User: The target is an HPt domain-containing protein from Rhodobacterales.

Target sequence: MIDWTKVTELADDIGHDSLEEVLDLFLQDVETAMQTIALAEDLEAALHFVKGCALNLGFAAFADLCSEGEARAARGDPDSVDIAGLARAYRESRDLFLSEYRARLAA

Starting nanobody, numbered sequentially along the chain: QWQLVESGGGLVQAGGSLRLSCTASGFLSISDFMGWYRQTAGNEREWVAFISFFGRTAYADSVKGRFTISRDNAKNTVYLQMNSLKPEDTAVYYCAAFILVSGQISWGQGTPVTVSS

This is the structural model for those sequences.
Amino acid sequence: MIDWTKVTELADDIGHDSLEEVLDLFLQDVETAMQTIALAEDLEAALHFVKGCALNLGFAAFADLCSEGEARAARGDPDSVDIAGLARAYRESRDLFLSEYRARLAA
Amino acid sequence: QWQLVESGGGLVQAGGSLRLSCTASGFLSISDFMGWYRQTAGNEREWVAFISFFGRTAYADSVKGRFTISRDNAKNTVYLQMNSLKPEDTAVYYCAAFILVSGQISWGQGTPVTVSS
Repeated sequence: MIDWTKVTELADDIGHDSLEEVLDLFLQDVETAMQTIALAEDLEAALHFVKGCALNLGFAAFADLCSEGEARAARGDPDSVDIAGLARAYRESRDLFLSEYRARLAA
Repeated sequence: QWQLVESGGGLVQAGGSLRLSCTASGFLSISDFMGWYRQTAGNEREWVAFISFFGRTAYADSVKGRFTISRDNAKNTVYLQMNSLKPEDTAVYYCAAFILVSGQISWGQGTPVTVSS
């Protein structure tokens, strides 16, 4: 699920002319973080970073999962974080977002 | 809360170079994105450059090849190296940061750059 109101706010804030470039940079950074997240020395910090990117992109469902994982790591239970499930949720959000965002922002 | 503090602006002759700095301090570590905008009198702010947390960059066409953005995450600092400066680059340069938890953009106070012919 994507918070399209948040996506519209981002586009308005950064300028629609730069939107595709900013989105590409956000997505590449999240993917870099997700590729290395299983090896992170500080999983809470890694999940906090990915959550922040998700909130800025309007990936609301993925952000909720990141927030739950962050809370688990903060409580000293990093082994309970479902990293494979997070990676799957990210890919589902990303694919939906990329398929729809140009049409959503044109309306 | 947090603050963005720009420095390094000034007066420089055309063809010269200048390096701007922006440090995030106060309450929060730096967000995923930082960047530079600029504004001339009577105009809207104009995008100049962005850099991601992992160092990926994007530039406005008007500055490509002349400006380089970089960051030092340990110091929460972003830099803008401006080379081959032109009188058209004269503006107030603003640092911008994306705030992770709120999804808001924070702006610095601006640092003026004047390029004389």

Every structure and effect on binding discussed here comes from computation rather than experiment.

What happens with tyrosine in place of the binder's Phe98, a CDR3 residue that lies against the target's Leu10, Ile14 and Phe26?

Reply: This design is a better predicted binder and becomes the incumbent, the design that further replacements build on. Tyr98 loses contact with target Ile14, keeps Leu10 and Phe26, and hydrogen-bonds to Asn56. Tyrosine probably suits this spot because its ring covers hydrophobic surface while its hydroxyl reaches a polar neighbor.

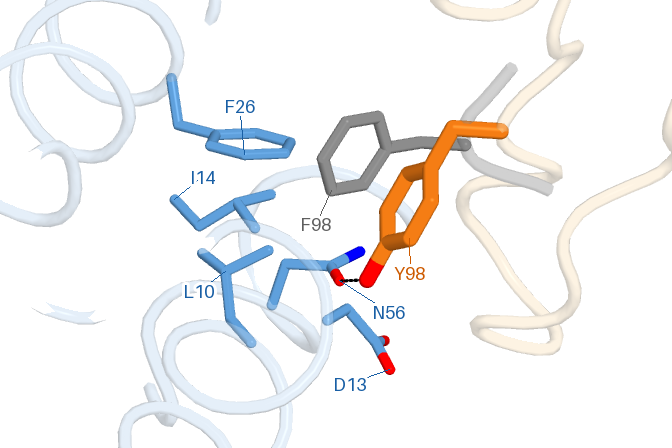
Tyrosine (orange) in place of the binder's Phe98 (gray), with target residues Leu10, Ile14, Phe26 and Asn56 in blue. Each close-up shows one of several predicted models, with close polar atoms joined by dashes; the text counts only contacts that most of the models share.

User: In CDR2, Phe54 touches target Asp29, Thr32, Ala33 and Phe49, and its backbone hydrogen-bonds to Asp29. What about leucine in its place?

Reply: The replacement is predicted to weaken binding, so phenylalanine stays. Leucine keeps the backbone bond and most of those neighbors but no longer reaches Ala33. The smaller side chain may cover this patch less fully.

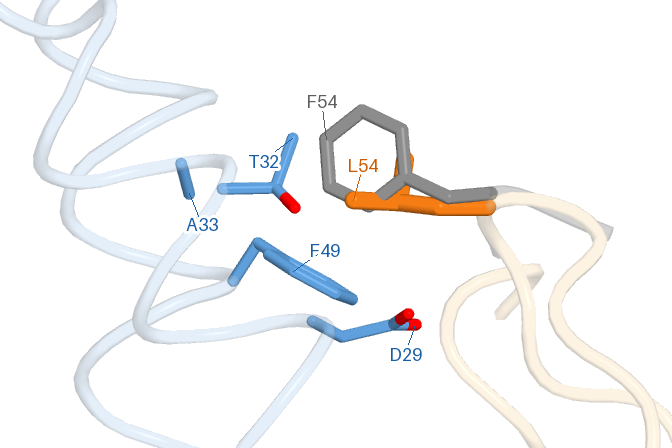
Leucine in place of binder Phe54, beside target Asp29, Thr32, Ala33 and Phe49.

User: And histidine in place of Tyr98, which contacts the target's Leu10, Phe26 and Asn56?

Reply: It underperforms the incumbent in silico. His98 only grazes target Leu10, Ile14 and Asn56, and the binder's Leu100 loses its contact with target Phe26 and its backbone bond to Asn56. Histidine is probably too short and polar to do tyrosine's job.

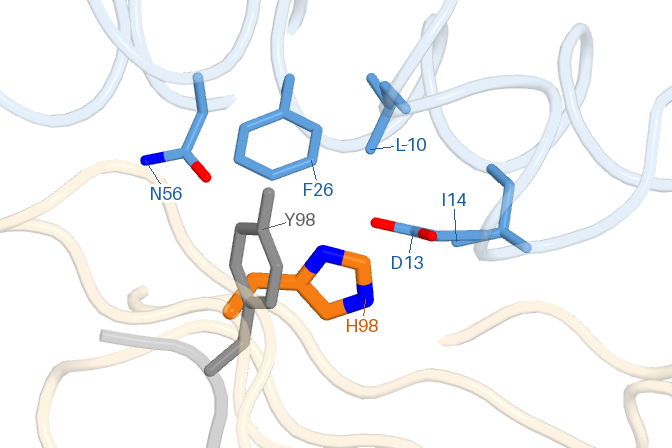
Histidine in place of binder Tyr98, with target Leu10, Ile14, Phe26 and Asn56.

User: Ile105 in CDR3 rests against target Asp13. How does methionine fare in its place?

Reply: It is expected to enhance affinity, and Met105 joins the incumbent. It still touches Asp13, while the gains appear elsewhere: binder Tyr37 hydrogen-bonds to the backbone of target Ile14, binder Tyr98 touches that same residue, and binder Trp47 meets target Glu21. A flexible, unbranched side chain may let the surrounding interface settle more closely.

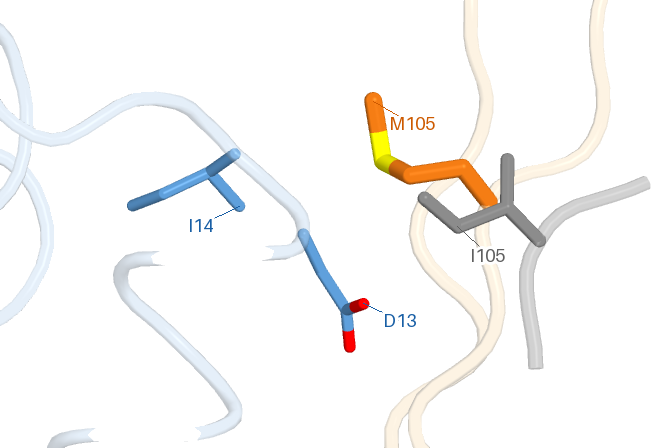
Methionine in place of binder Ile105, near target Asp13 and Ile14.

User: What about valine in place of Phe50, the CDR2 residue lying against target Ile14 and Val22?

Reply: That design is a poorer predicted binder. Val50 touches target Val22 and Leu25 but not Ile14, and the binder's Tyr98 loses both its Ile14 contact and its hydrogen bond to target Asn56. The large ring seems to fill space in a way that also supports CDR3.

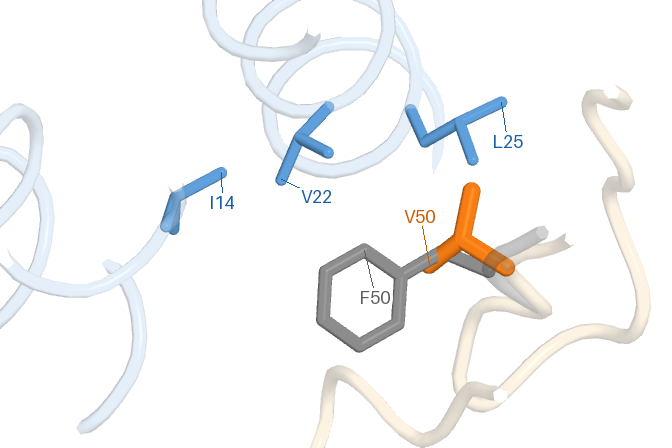
Valine in place of binder Phe50, with target Ile14, Val22 and Leu25.

User: Suppose tyrosine goes in place of Phe54, against target Asp29, Thr32, Ala33 and Phe49?

Reply: Predicted binding is about the same, and the incumbent stands. Tyr54 keeps the backbone bond and all those contacts except Ala33. Its ring probably serves much as phenylalanine's does, with no evident partner for the hydroxyl.

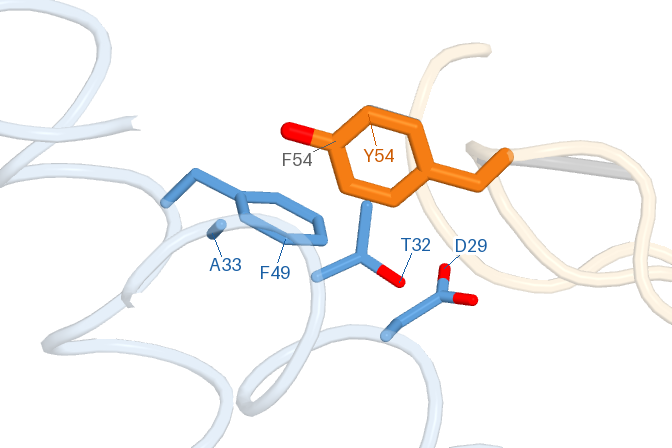
Tyrosine in place of binder Phe54, beside target Asp29, Thr32, Ala33 and Phe49.

User: Arg56 in CDR2 hydrogen-bonds to target Gln28 and Thr32 and forms a salt bridge with Asp29. What does histidine do in its place?

Reply: It outperforms the incumbent in silico and is carried forward. His56 keeps both hydrogen bonds and lies against Asp29 without the salt bridge, while binder Ser31 gains contact with target Phe49. A compact ring may make the same hydrogen bonds at less cost in flexibility than arginine's long chain.

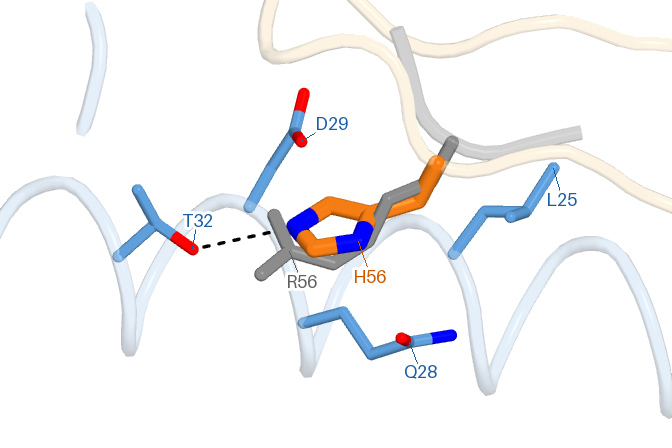
Histidine in place of binder Arg56, with target Leu25, Gln28, Asp29 and Thr32.

User: Ser52, also in CDR2, hydrogen-bonds to target Asp29. What if asparagine takes its place?

Reply: Expected affinity is essentially unchanged, so serine remains. Asn52 keeps the Asp29 bond and adds one to the backbone of target Leu25. However, binder Phe33 loses touch with Leu25, and binder Asp32 comes near the like-charged Asp29, so gains and losses may cancel.

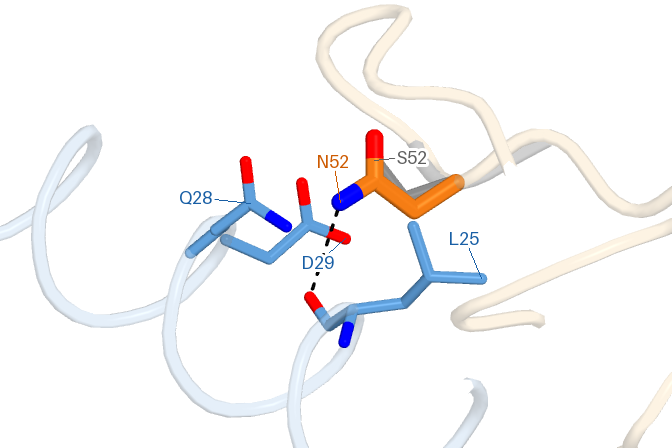
Asparagine in place of binder Ser52, near target Leu25, Gln28 and Asp29.

User: How about arginine in place of Gly103, a CDR3 residue that only brushes target Asp13 and Asn56?

Reply: The design comes out level with the incumbent in silico and is not adopted. Arg103 reaches target Lys6 and Asn56 and forms a salt bridge with Glu9. The cost of ordering a long side chain and drawing its charge away from water may offset these additions.

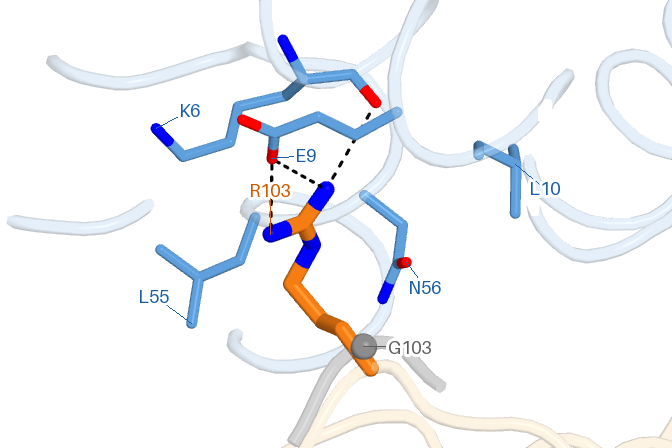
Arginine in place of binder Gly103, with target Lys6, Glu9 and Asn56.

User: What follows from threonine in place of Phe54, which spans target Asp29, Thr32, Ala33 and Phe49?

Reply: This replacement is expected to hurt. Thr54 hydrogen-bonds to Asp29 and touches Thr32, but Ala33 and Phe49 are out of reach. Losing that hydrophobic contact is the likely cause.

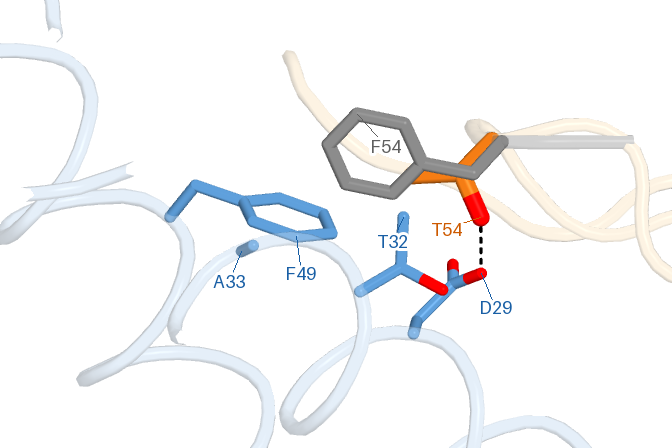
Threonine in place of binder Phe54, beside target Asp29, Thr32, Ala33 and Phe49.

User: And leucine in place of Ser52, the hydrogen-bond partner of target Asp29?

Reply: It is predicted to weaken binding greatly. Leu52 contacts target Leu25, Phe26 and Asp29 but cannot supply the hydrogen bond. The binder's Phe33 and Tyr98 also lose Leu25 and Phe26, respectively. Leucine probably crowds the site while pressing a nonpolar group against a charge.

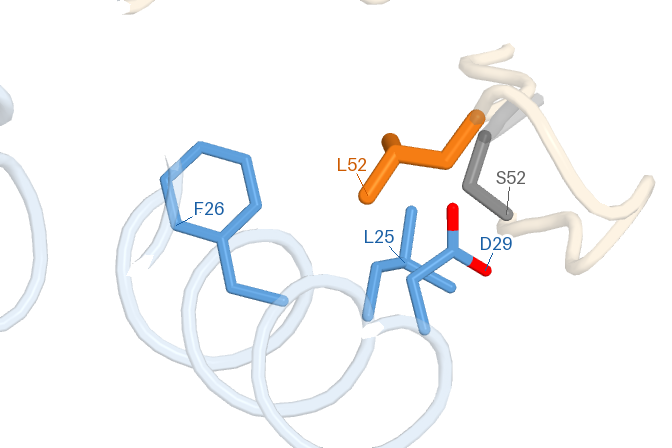
Leucine in place of binder Ser52, with target Leu25, Phe26 and Asp29.

User: What about glutamine in place of Gly103, with its faint contacts to target Asp13 and Asn56?

Reply: No appreciable change in binding is predicted, and glycine stays. Gln103 settles against Asn56 without altering other contacts. Together with the arginine design, this suggests a position that has room but contributes little.

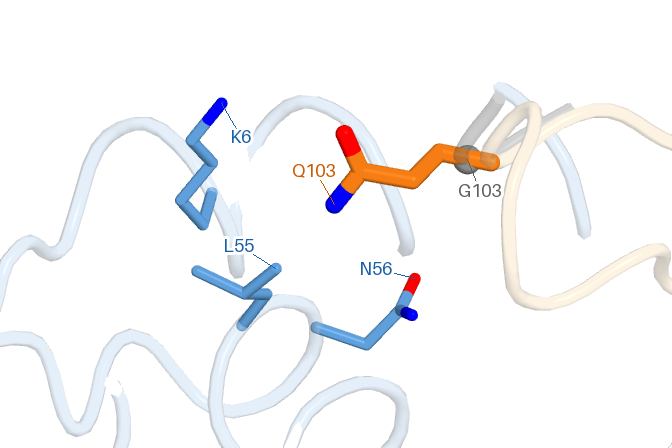
Glutamine in place of binder Gly103, near target Lys6, Leu55 and Asn56.

User: How does glycine fare in place of Ser52, whose hydroxyl bonds to target Asp29?

Reply: It is expected to reduce affinity. Gly52 makes only glancing contact with target Leu25 and Asp29, and the hydrogen bond is gone. That bond probably matters, since serine and asparagine both make it, whereas glycine and leucine do not.

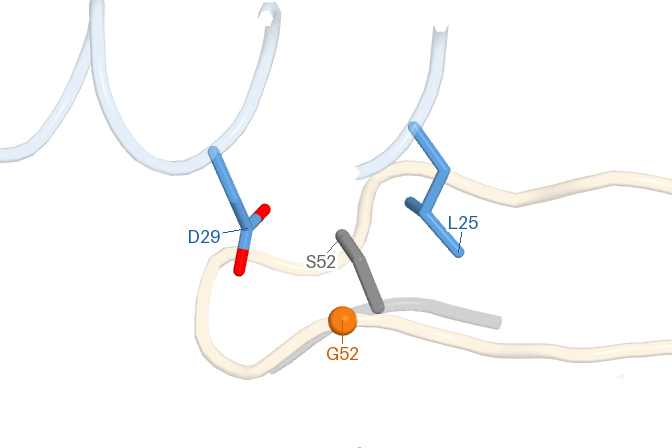
Glycine in place of binder Ser52, with target Leu25 and Asp29.

User: What happens with arginine in place of Phe54, next to target Asp29, Thr32, Ala33 and Phe49?

Reply: The result is a far poorer predicted binder. Arg54 still touches Asp29, Thr32 and Ala33, but loses Phe49 and the backbone bond, and forms no salt bridge. Binder His56 also loses its bond to Thr32. Despite the nearby acid, this patch appears to prefer a hydrophobic side chain.

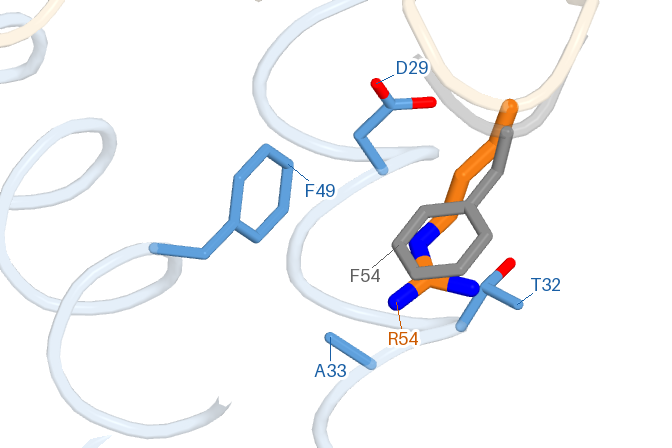
Arginine in place of binder Phe54, beside target Asp29, Thr32, Ala33 and Phe49.

User: And proline in place of Phe54, which has those same contacts and the backbone bond to target Asp29?

Reply: It underperforms in silico. Pro54 touches target Asp29 and Phe49, but proline has no backbone NH to donate. The binder's Phe53 loses its own backbone bond to Asp29 and its Phe49 contact, which suggests the loop sits less well.

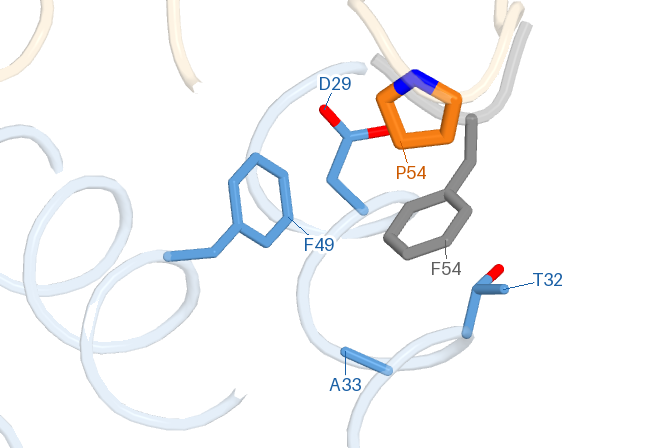
Proline in place of binder Phe54, with target Asp29, Thr32, Ala33 and Phe49.

User: Phe33 in CDR1 lies against target Leu25 and Phe26. What about aspartate in its place?

Reply: This is expected to reduce affinity sharply, so the incumbent stands. The prediction yields no reliable bound arrangement, leaving no new contacts to interpret. Plausibly, a small charged group is very costly to bury where a ring covered hydrophobic residues.

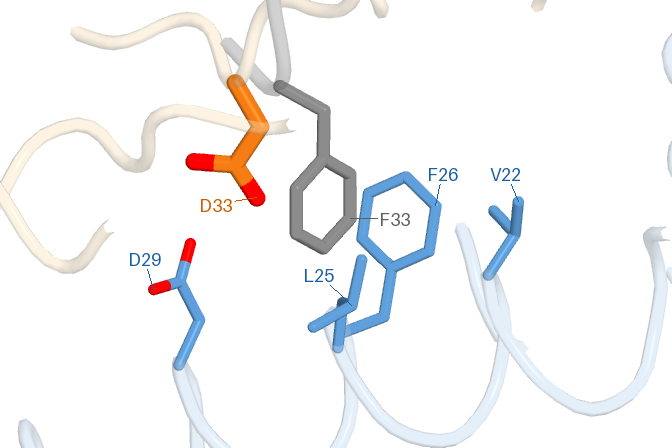
Aspartate in place of binder Phe33, with target Val22, Leu25, Phe26 and Asp29.

User: What about proline in place of Phe53, leucine in place of Phe54 and aspartate in place of Val101, all together? Both CDR2 phenylalanines touch target Phe49 and bond to Asp29 through their backbones, with Phe54 also meeting Thr32 and Ala33. Val101, in CDR3, just grazes target His48.

Reply: The combination is predicted to strengthen binding and becomes the incumbent. Pro53 keeps the Phe49 contact but loses its backbone bond, Leu54 retains everything Phe54 had, and Asp101 hydrogen-bonds to His48. Binder Leu100 also gains target Cys53.

The new polar bond may help, and proline may shape the loop to suit leucine, which underperformed alone in an earlier design. Because the replacements arrive together, none can be credited individually.

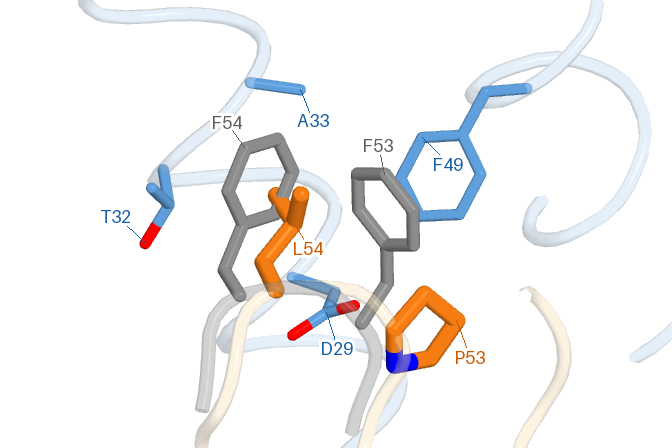
Proline and leucine in place of binder Phe53 and Phe54, respectively, with target Asp29, Thr32, Ala33 and Phe49.

User: Which design is best overall?

Reply: That incumbent, which carries Pro53, Leu54, His56, Tyr98, Asp101 and Met105. It is a far better predicted binder than the starting nanobody, and its interface is modelled with confidence.

Final sequence: QWQLVESGGGLVQAGGSLRLSCTASGFLSISDFMGWYRQTAGNEREWVAFISPLGHTAYADSVKGRFTISRDNAKNTVYLQMNSLKPEDTAVYYCAAYILDSGQMSWGQGTPVTVSS

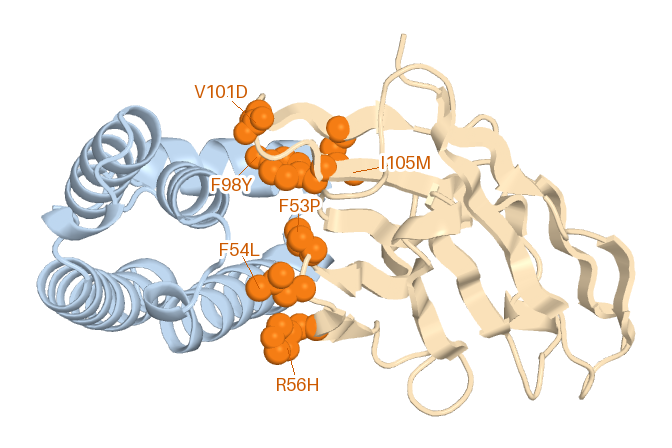
The whole final complex, with the target pale blue, the binder pale orange and the side chains that differ from the start as orange spheres.

User: What does this target want from a binder?

Reply: The predictions favor large hydrophobic side chains over the target's Leu10, Ile14, Val22, Leu25 and Phe26, supplied by binder Phe33, Phe50 and Tyr98, the last also bonding to target Asn56. Binder Leu100 extends that cover to target Phe49, Gly52 and Cys53. Framework Tyr37 and Trp47 add contacts, and methionine is preferred to isoleucine at binder position 105.

Around target Asp29, they favor a small hydrogen-bonding residue at binder position 52, histidine at 56, and a sizeable hydrophobic residue with a free backbone NH at 54. That can be an aromatic ring, or leucine when accompanied by Pro53 and Asp101, which reaches target His48.

They argue against aspartate at binder position 33, smaller side chains at 50 or 98, losing the hydrogen bond at 52, and arginine, threonine or proline at 54. Extra contacts alone are no guarantee: even a new salt bridge from position 103 leaves predicted binding about the same.